The landmark of this site is a histidine, the residue with which HPt domains typically relay a phosphoryl group. Our target was an HPt domain-containing protein from Thermodesulfobacteriota, and our binder was a 63-residue helical minibinder. Every complex here was modelled, and every binding outcome was a prediction from those models, not a measurement.

The target: MVKWQREKLLQELEPEELNELLEIFYLSSKQLTEEIEKALSSGEIDTVREKAHSLKGACATIFLEEAHVLAFNLEKAVSLAEAQNLFKKLKKELKAFWQMLEKRSKDNDK

The starting binder: SRLLEIYERYQRYANGEISEDELGDDDEAVMFFVEMFSGDALDDDFEENSARIVRALFEAVRQ

Here is the predicted structure of the unmutated complex.
Amino acid sequence: MVKWQREKLLQELEPEELNELLEIFYLSSKQLTEEIEKALSSGEIDTVREKAHSLKGACATIFLEEAHVLAFNLEKAVSLAEAQNLFKKLKKELKAFWQMLEKRSKDNDK
Amino acid sequence: SRLLEIYERYQRYANGEISEDELGDDDEAVMFFVEMFSGDALDDDFEENSARIVRALFEAVRQ
């Protein structure tokens, strides 16, 4: 089960605003993940760190706790092998969250 | 949505496709996206800082 502290967002946002923020997160996290994957395949560790920093911020702002921890650690990775391991775990967490968002969107369209 | 339009403008700004002068009335909202994706406020004590940033972003969007 994805650890998402949704209630903390609802303390600040109306449901419609939450939907808008989640749309931004969905788009931004998919793009950042693709950029990290490309940078890893090219050995561009500085780019991995830059994009992990951005993904860390996105996860923090929506209180996606485990993905935030993984992105934090990915930014601090000291080797390409460590970064590849952390990214594999991070991508798995994000895919689970994306699936939850896709299901939520279908339910809201009713 | 208006937030998505501002996010797309933020992306162009972050990529160097438009300058700060070209943000117009959206400059405040774009700068909260900059803080969200590029700032250091979310490294420590992120729960309080996240709530403030999200609230400020939507207040800027609503104006």

Each design made a few swaps in the baseline, the best binder so far. Swapped residues always belong to the binder, and the partners they touch to the target.

## Design 1

We began with Q11R/F32L/F46W. Gln11 hydrogen-bonded to the target's Gln31, Phe32 had no steady partner, and Phe46 lay against Ala60 and His68. This binder was a stronger predicted hit and became the baseline.

Trp46 kept both partners and added the target's Phe63 and Glu65, while the binder's Leu42 gained a backbone hydrogen bond to His68. Arg11 only grazed Gln31, and Leu32 stayed clear. The broader ring was the likeliest contributor, though no swap was tested alone.

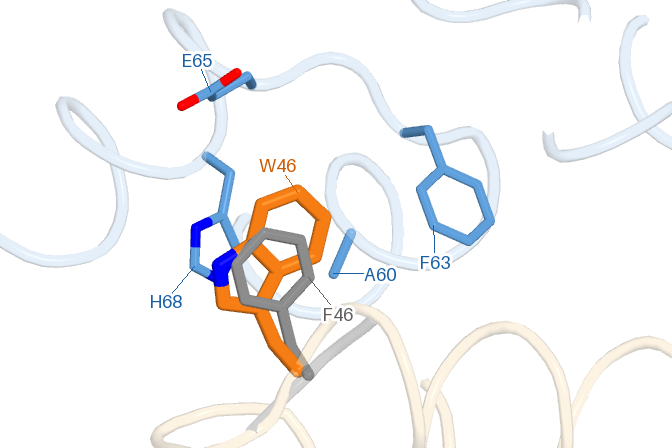
F46W beside Ala60, Phe63, Glu65 and His68, with the old side chain gray, the new one orange and the target's residues blue. Here and below, any dashes link polar atoms that lie close in one sampled model; the text counts only contacts that most of the models share.

## Design 2

Next came M36F/S50P/R55Q. Met36 rested on the target's Thr61, Ser50 hydrogen-bonded to the Ala60 backbone and touched Phe63, and Arg55 paired with Glu12. With these swaps, the modelled binder held far more loosely.

Phe36 added Leu21 and Ala58, but the hydrogen bond and salt bridge disappeared. Proline may also have strained the third helix.

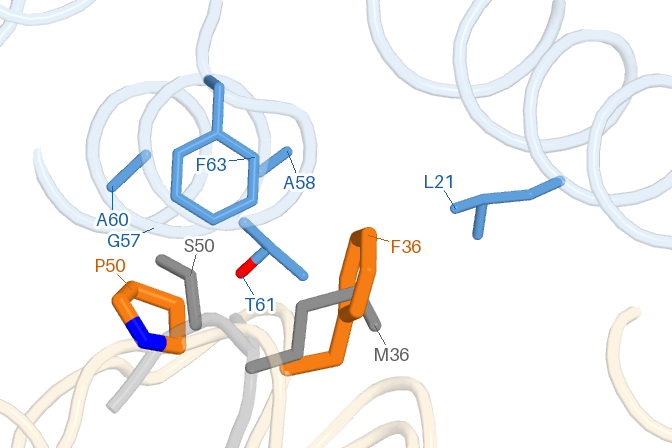
M36F and S50P near the target's Leu21, Ala58, Ala60, Thr61 and Phe63.

## Design 3

The binder was altered by R11V/F37L/D40E. Arg11 and Asp40 only brushed the target, whereas Phe37 sat against Ser28 and Ser54, with a backbone hydrogen bond to the latter. The predicted grip loosened sharply.

Val11 had no steady partner and Glu40 still skimmed His53. Leu37 scarcely reached either serine, suggesting that this surface needed the larger, flat ring.

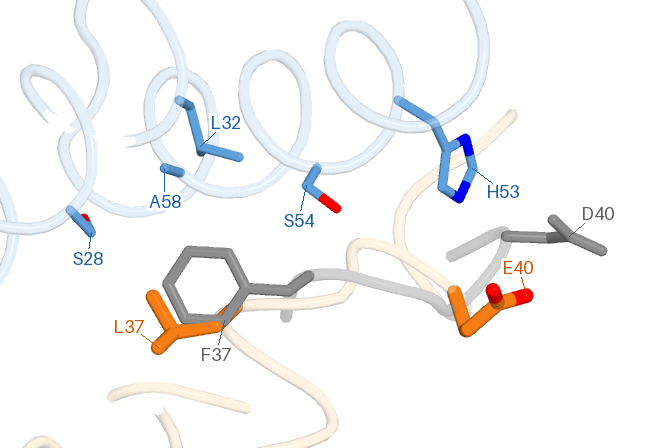
F37L and D40E near the target's Ser28, His53 and Ser54.

## Design 4

In R11L/D43Y/E47L, Arg11 was again marginal, but Asp43 formed a salt bridge with the target's Lys56 and touched Phe72, and Glu47 paired with Lys8 and touched Phe63. This was a far weaker predicted hit.

The binder found no reliable placement, so its new contacts could not be read. Removing both acids that met lysines was a plausible cause.

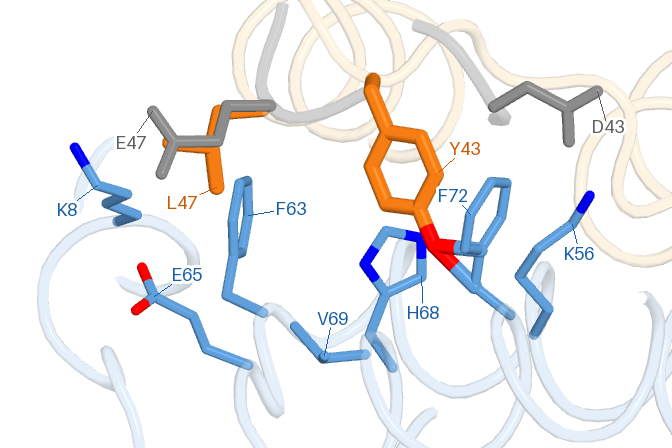
E47L and D43Y near the target's Lys8, Lys56, Phe63 and Phe72.

## Design 5

F37Y/L42G changed the ring on the target's serines, and the leucine lying over Gly57 and Ala60. The variant was predicted to bind about as before, and the baseline stayed.

Tyr37 kept the ring's contacts, added Ala58 and hydrogen-bonded to Ser28. Gly42 retained only the backbone bond to His68. A gain may have offset a loss, or neither mattered much.

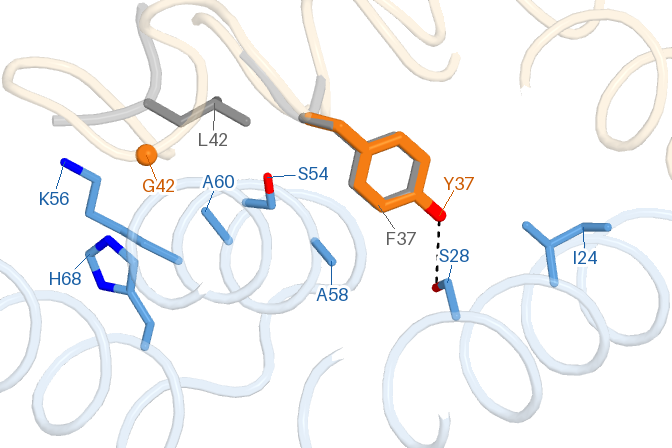
F37Y and L42G near the target's Ser28, Ser54, Ala58, Ala60 and His68.

## Design 6

Then came L4W/F58N. Leu4 touched the target's Ile24, and Phe58 covered Leu13, Glu17 and Leu21. The computed grip loosened.

Trp4 spread onto Glu23 and Leu27. Asn58 hydrogen-bonded to the Glu12 backbone but, of the old partners, kept only Leu13. A small polar group was probably poor cover for this leucine patch.

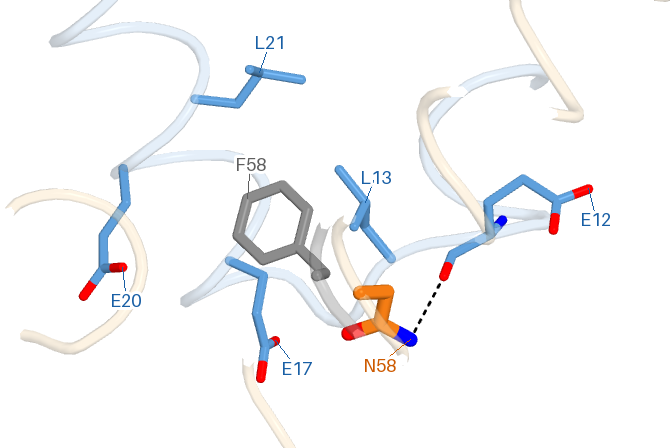
F58N near the target's Glu12, Leu13, Glu17 and Leu21.

## Design 7

R11P/F37I revisited the arginine near the target's Gln31 and the ring on Ser28 and Ser54. The result was a much weaker predicted hit.

Pro11 made no steady contact, and Ile37 just grazed Ile24 and Ser54. As with leucine, a branched chain seemed unable to replace the ring, although proline in the first helix could share the blame.

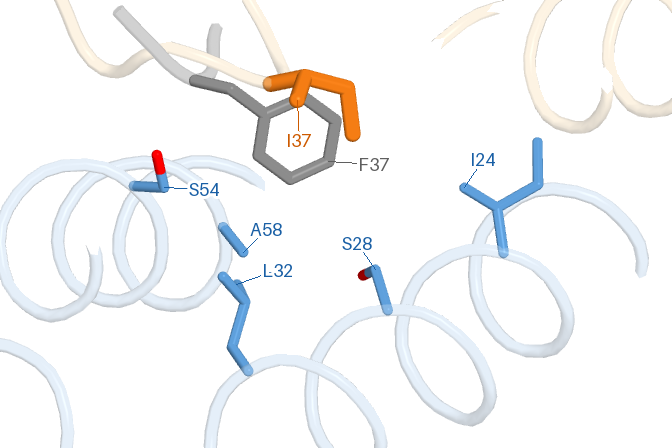
F37I near the target's Ile24, Ser28 and Ser54.

## Design 8

In L3P/R11N/A51P, Leu3 had touched the target's Glu20 and Ile24, Arg11 skimmed Gln31, and Ala51 met Glu12. Modelled binding was essentially unchanged, so we kept the baseline.

Pro3 held only Glu20, Asn11 had no steady partner, and Pro51 added Phe63. The binder's Glu47 even lost its bridge to Lys8. The contacts did not explain why so much was tolerated.

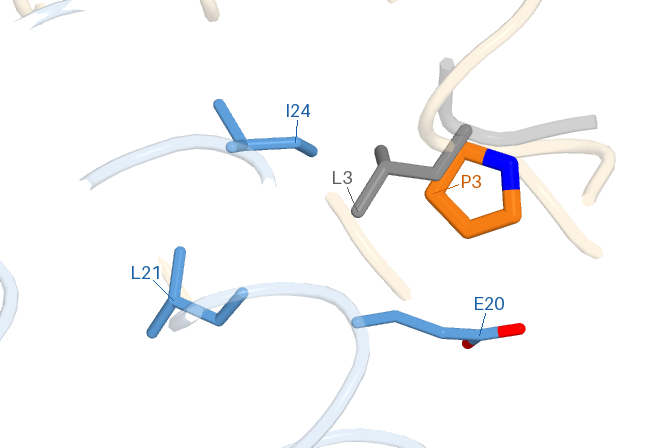
L3P near the target's Glu20, Leu21 and Ile24.

## Design 9

E47D/V54A shortened two side chains. Glu47 paired with the target's Lys8, and Val54 nestled among Leu13, Leu21 and Thr61. The predicted hold slackened.

Asp47 preserved the salt bridge, but Ala54 hardly reached the leucines. Lost hydrophobic filling was the likelier cost.

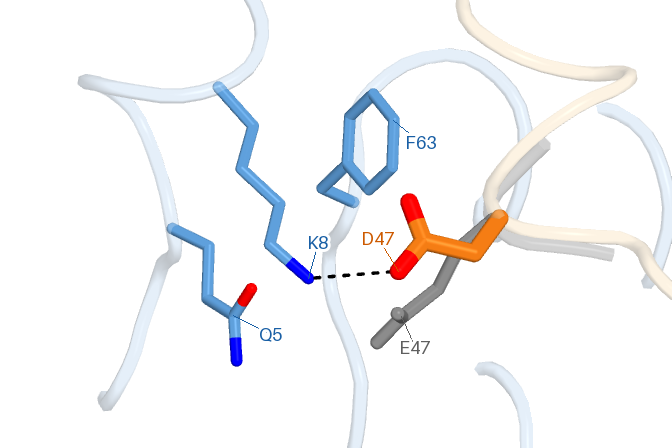
E47D near the target's Gln5, Lys8 and Phe63.

## Design 10

D43N/F58L replaced the acid on the target's Lys56 and the ring over Leu13, Glu17 and Leu21. This binder was a far weaker hit in the prediction.

Asn43 lost all steady contact, and Leu58 no longer reached Leu21. Both swaps looked conservative, yet charge at one position and reach at the other may have been what counted.

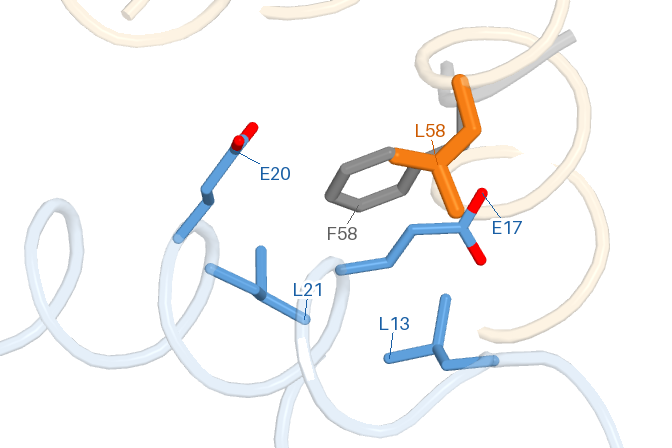
F58L near the target's Leu13, Glu17 and Leu21.

## Design 11

E47L/R55Y/F58Q changed the partners of the target's Lys8, Glu12 and leucine patch together. The binder was expected to bind much more loosely.

Leu47 kept only Phe63, Tyr55 grazed Glu12, and Gln58 missed Leu21. Both salt bridges went along with the ring, so the cost could not be apportioned.

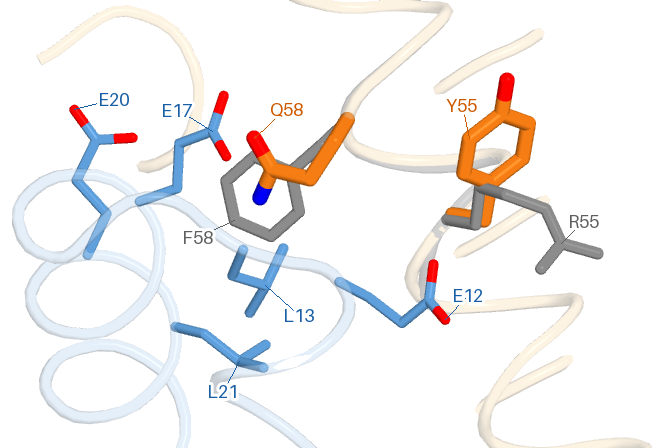
F58Q and R55Y near the target's Glu12, Leu13, Glu17 and Leu21.

## Design 12

The swaps were L4M/E47D, where Leu4 had touched the target's Ile24 and Glu47 had met Lys8 and Phe63. The predicted grip stayed about the same, as did the baseline.

Met4 added Glu23 and Leu27 without evident benefit, and Asp47 kept both partners. Aspartate's tolerance here pointed to V54A as the liability in design 9.

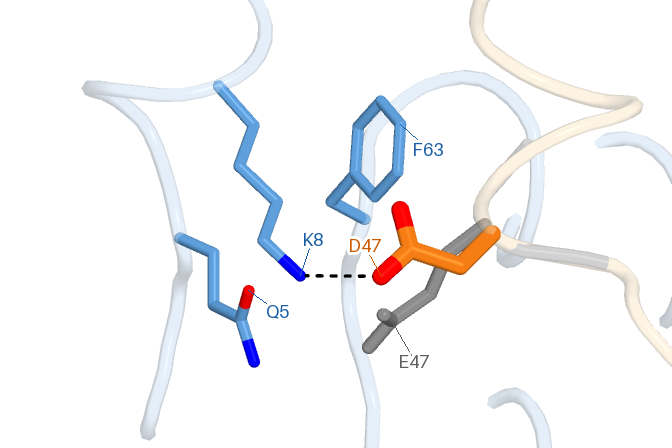
E47D beside the target's Gln5, Lys8 and Phe63.

## Design 13

In Y7F/E47Y, Tyr7 had rested on the target's Ile24 and Ser28, and Glu47 supplied the bridge to Lys8. This was a weaker predicted hit.

Phe7 lost Ser28. Tyr47 lay against Lys8 and Phe63 but offered no charge. Either the missing hydroxyl or the missing acid could have mattered.

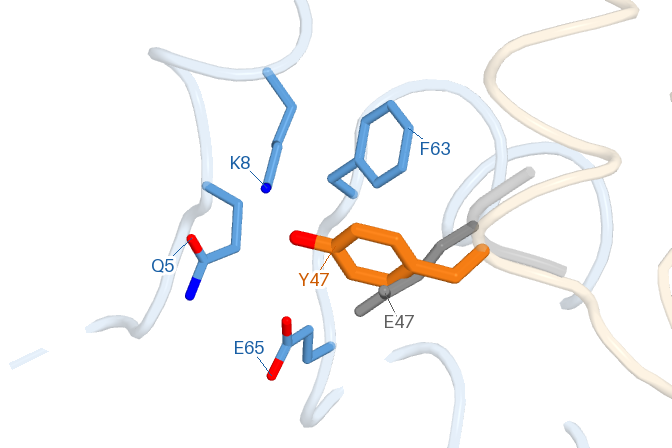
E47Y near the target's Lys8, Phe63 and Glu65.

## Design 14

M36Y/W46R changed the methionine on the target's Thr61 and the tryptophan spanning Ala60, Phe63, Glu65 and His68. With this pair, modelled binding weakened.

Tyr36 added Leu21 and Ala58. Arg46 formed a salt bridge with Glu65 and a hydrogen bond to His68, but left Phe63. The binder also lost backbone bonds at Phe37, Ser38 and Leu42, so the new contacts may have come at the expense of overall seating.

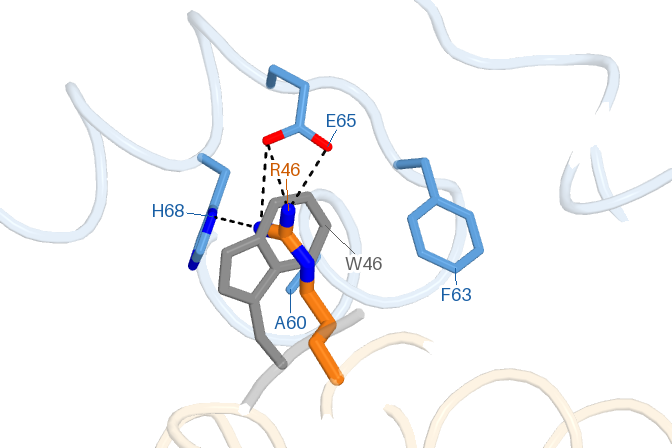
W46R near the target's Ala60, Phe63, Glu65 and His68.

## Design 15

The binder was altered by L4R/A56E. Leu4 touched the target's Ile24, and Ala56 had no steady partner. The predicted grip tightened, and this became the baseline.

Arg4 lay along Ile24 and Leu27 and formed a salt bridge with Glu23, while Glu56 stayed off the interface. Methionine had reached the same residues without a gain, so charge probably helped, though an indirect effect of Glu56 remained possible.

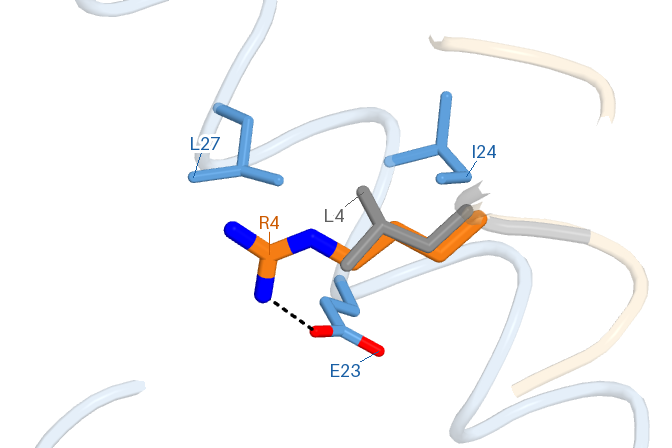
L4R near the target's Glu23, Ile24 and Leu27.

## Design 16

Next was R11Q/S50A. In this baseline, Arg11 hydrogen-bonded to the target's Gln31, while Ser50 bonded to the Ala60 backbone and touched Phe63. This binder was a stronger predicted hit and took over as the baseline.

The restored Gln11 also bonded to Gln31. Ala50 gave up its hydrogen bond and simply sat against Ala60 and Phe63. Alanine's helix preference and small nonpolar surface may have suited that spot, but the swaps were not separated.

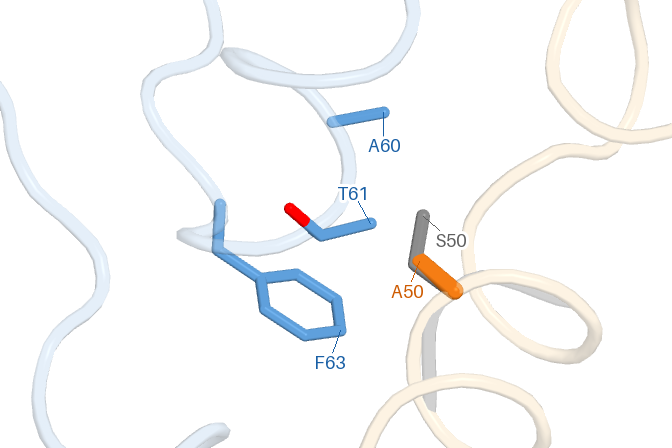
S50A near the target's Ala60, Thr61 and Phe63.

## Design 17

In M36H/G39H/W46Y, Met36 had rested on the target's Thr61, Gly39 made a backbone hydrogen bond to His53, and Trp46 spanned the patch from Ala60 to His68. The variant was predicted to bind far more loosely.

His36 hydrogen-bonded to Thr61 and His39 kept the backbone bond, but Tyr46 lost Phe63 and Glu65. The smaller ring was one suspect, and a loop deprived of glycine's flexibility another.

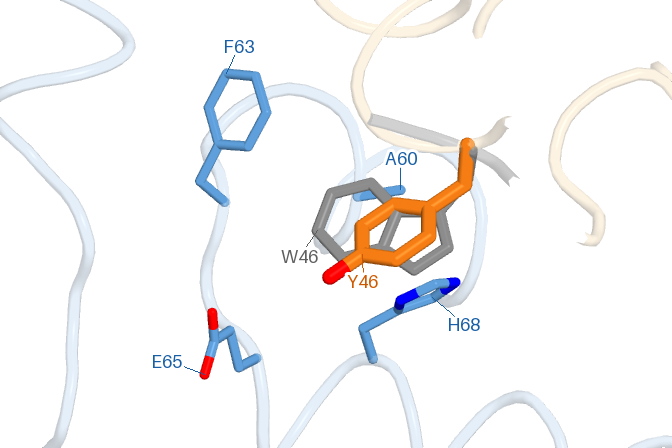
W46Y near the target's Ala60, Phe63, Glu65 and His68.

## What the target wants

Design 16 was the best overall. It carried L4R/F32L/F46W/S50A/A56E and was predicted to bind far better than the start, with a confidently modelled interface.

Its sequence: SRLREIYERYQRYANGEISEDELGDDDEAVMLFVEMFSGDALDDDWEENAARIVRELFEAVRQ

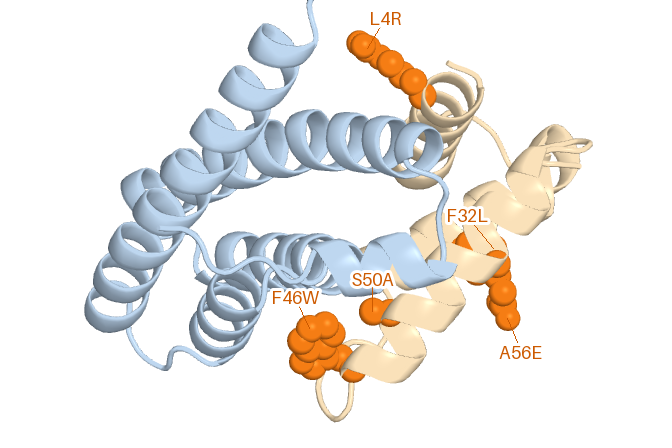
The final complex, with the target pale blue, the binder pale orange and side chains that differ from the start as orange spheres.

The predictions favored aromatic rings at three binder positions: phenylalanine or tyrosine at 37 against the target's Ser28 and Ser54, tryptophan at 46 reaching Phe63 and His68, and phenylalanine at 58 over Leu13 and Leu21. They also favored valine's bulk at 54, alanine at 50, and keeping Met36 and Tyr7.

Around that core, they favored complementary charges: Arg4 for the target's Glu23, Asp43 for Lys56, either acid at 47 for Lys8, and Arg55 for Glu12. Backbone hydrogen bonds from binder residues 37 to 42 tied the middle of the chain to the target's His53, Ser54 and His68.

Since swaps always came in groups, these preferences remain inferences. The predictions argued against shrinking the rings, neutralizing the paired charges, or trusting an extra contact that came at the cost of established ones.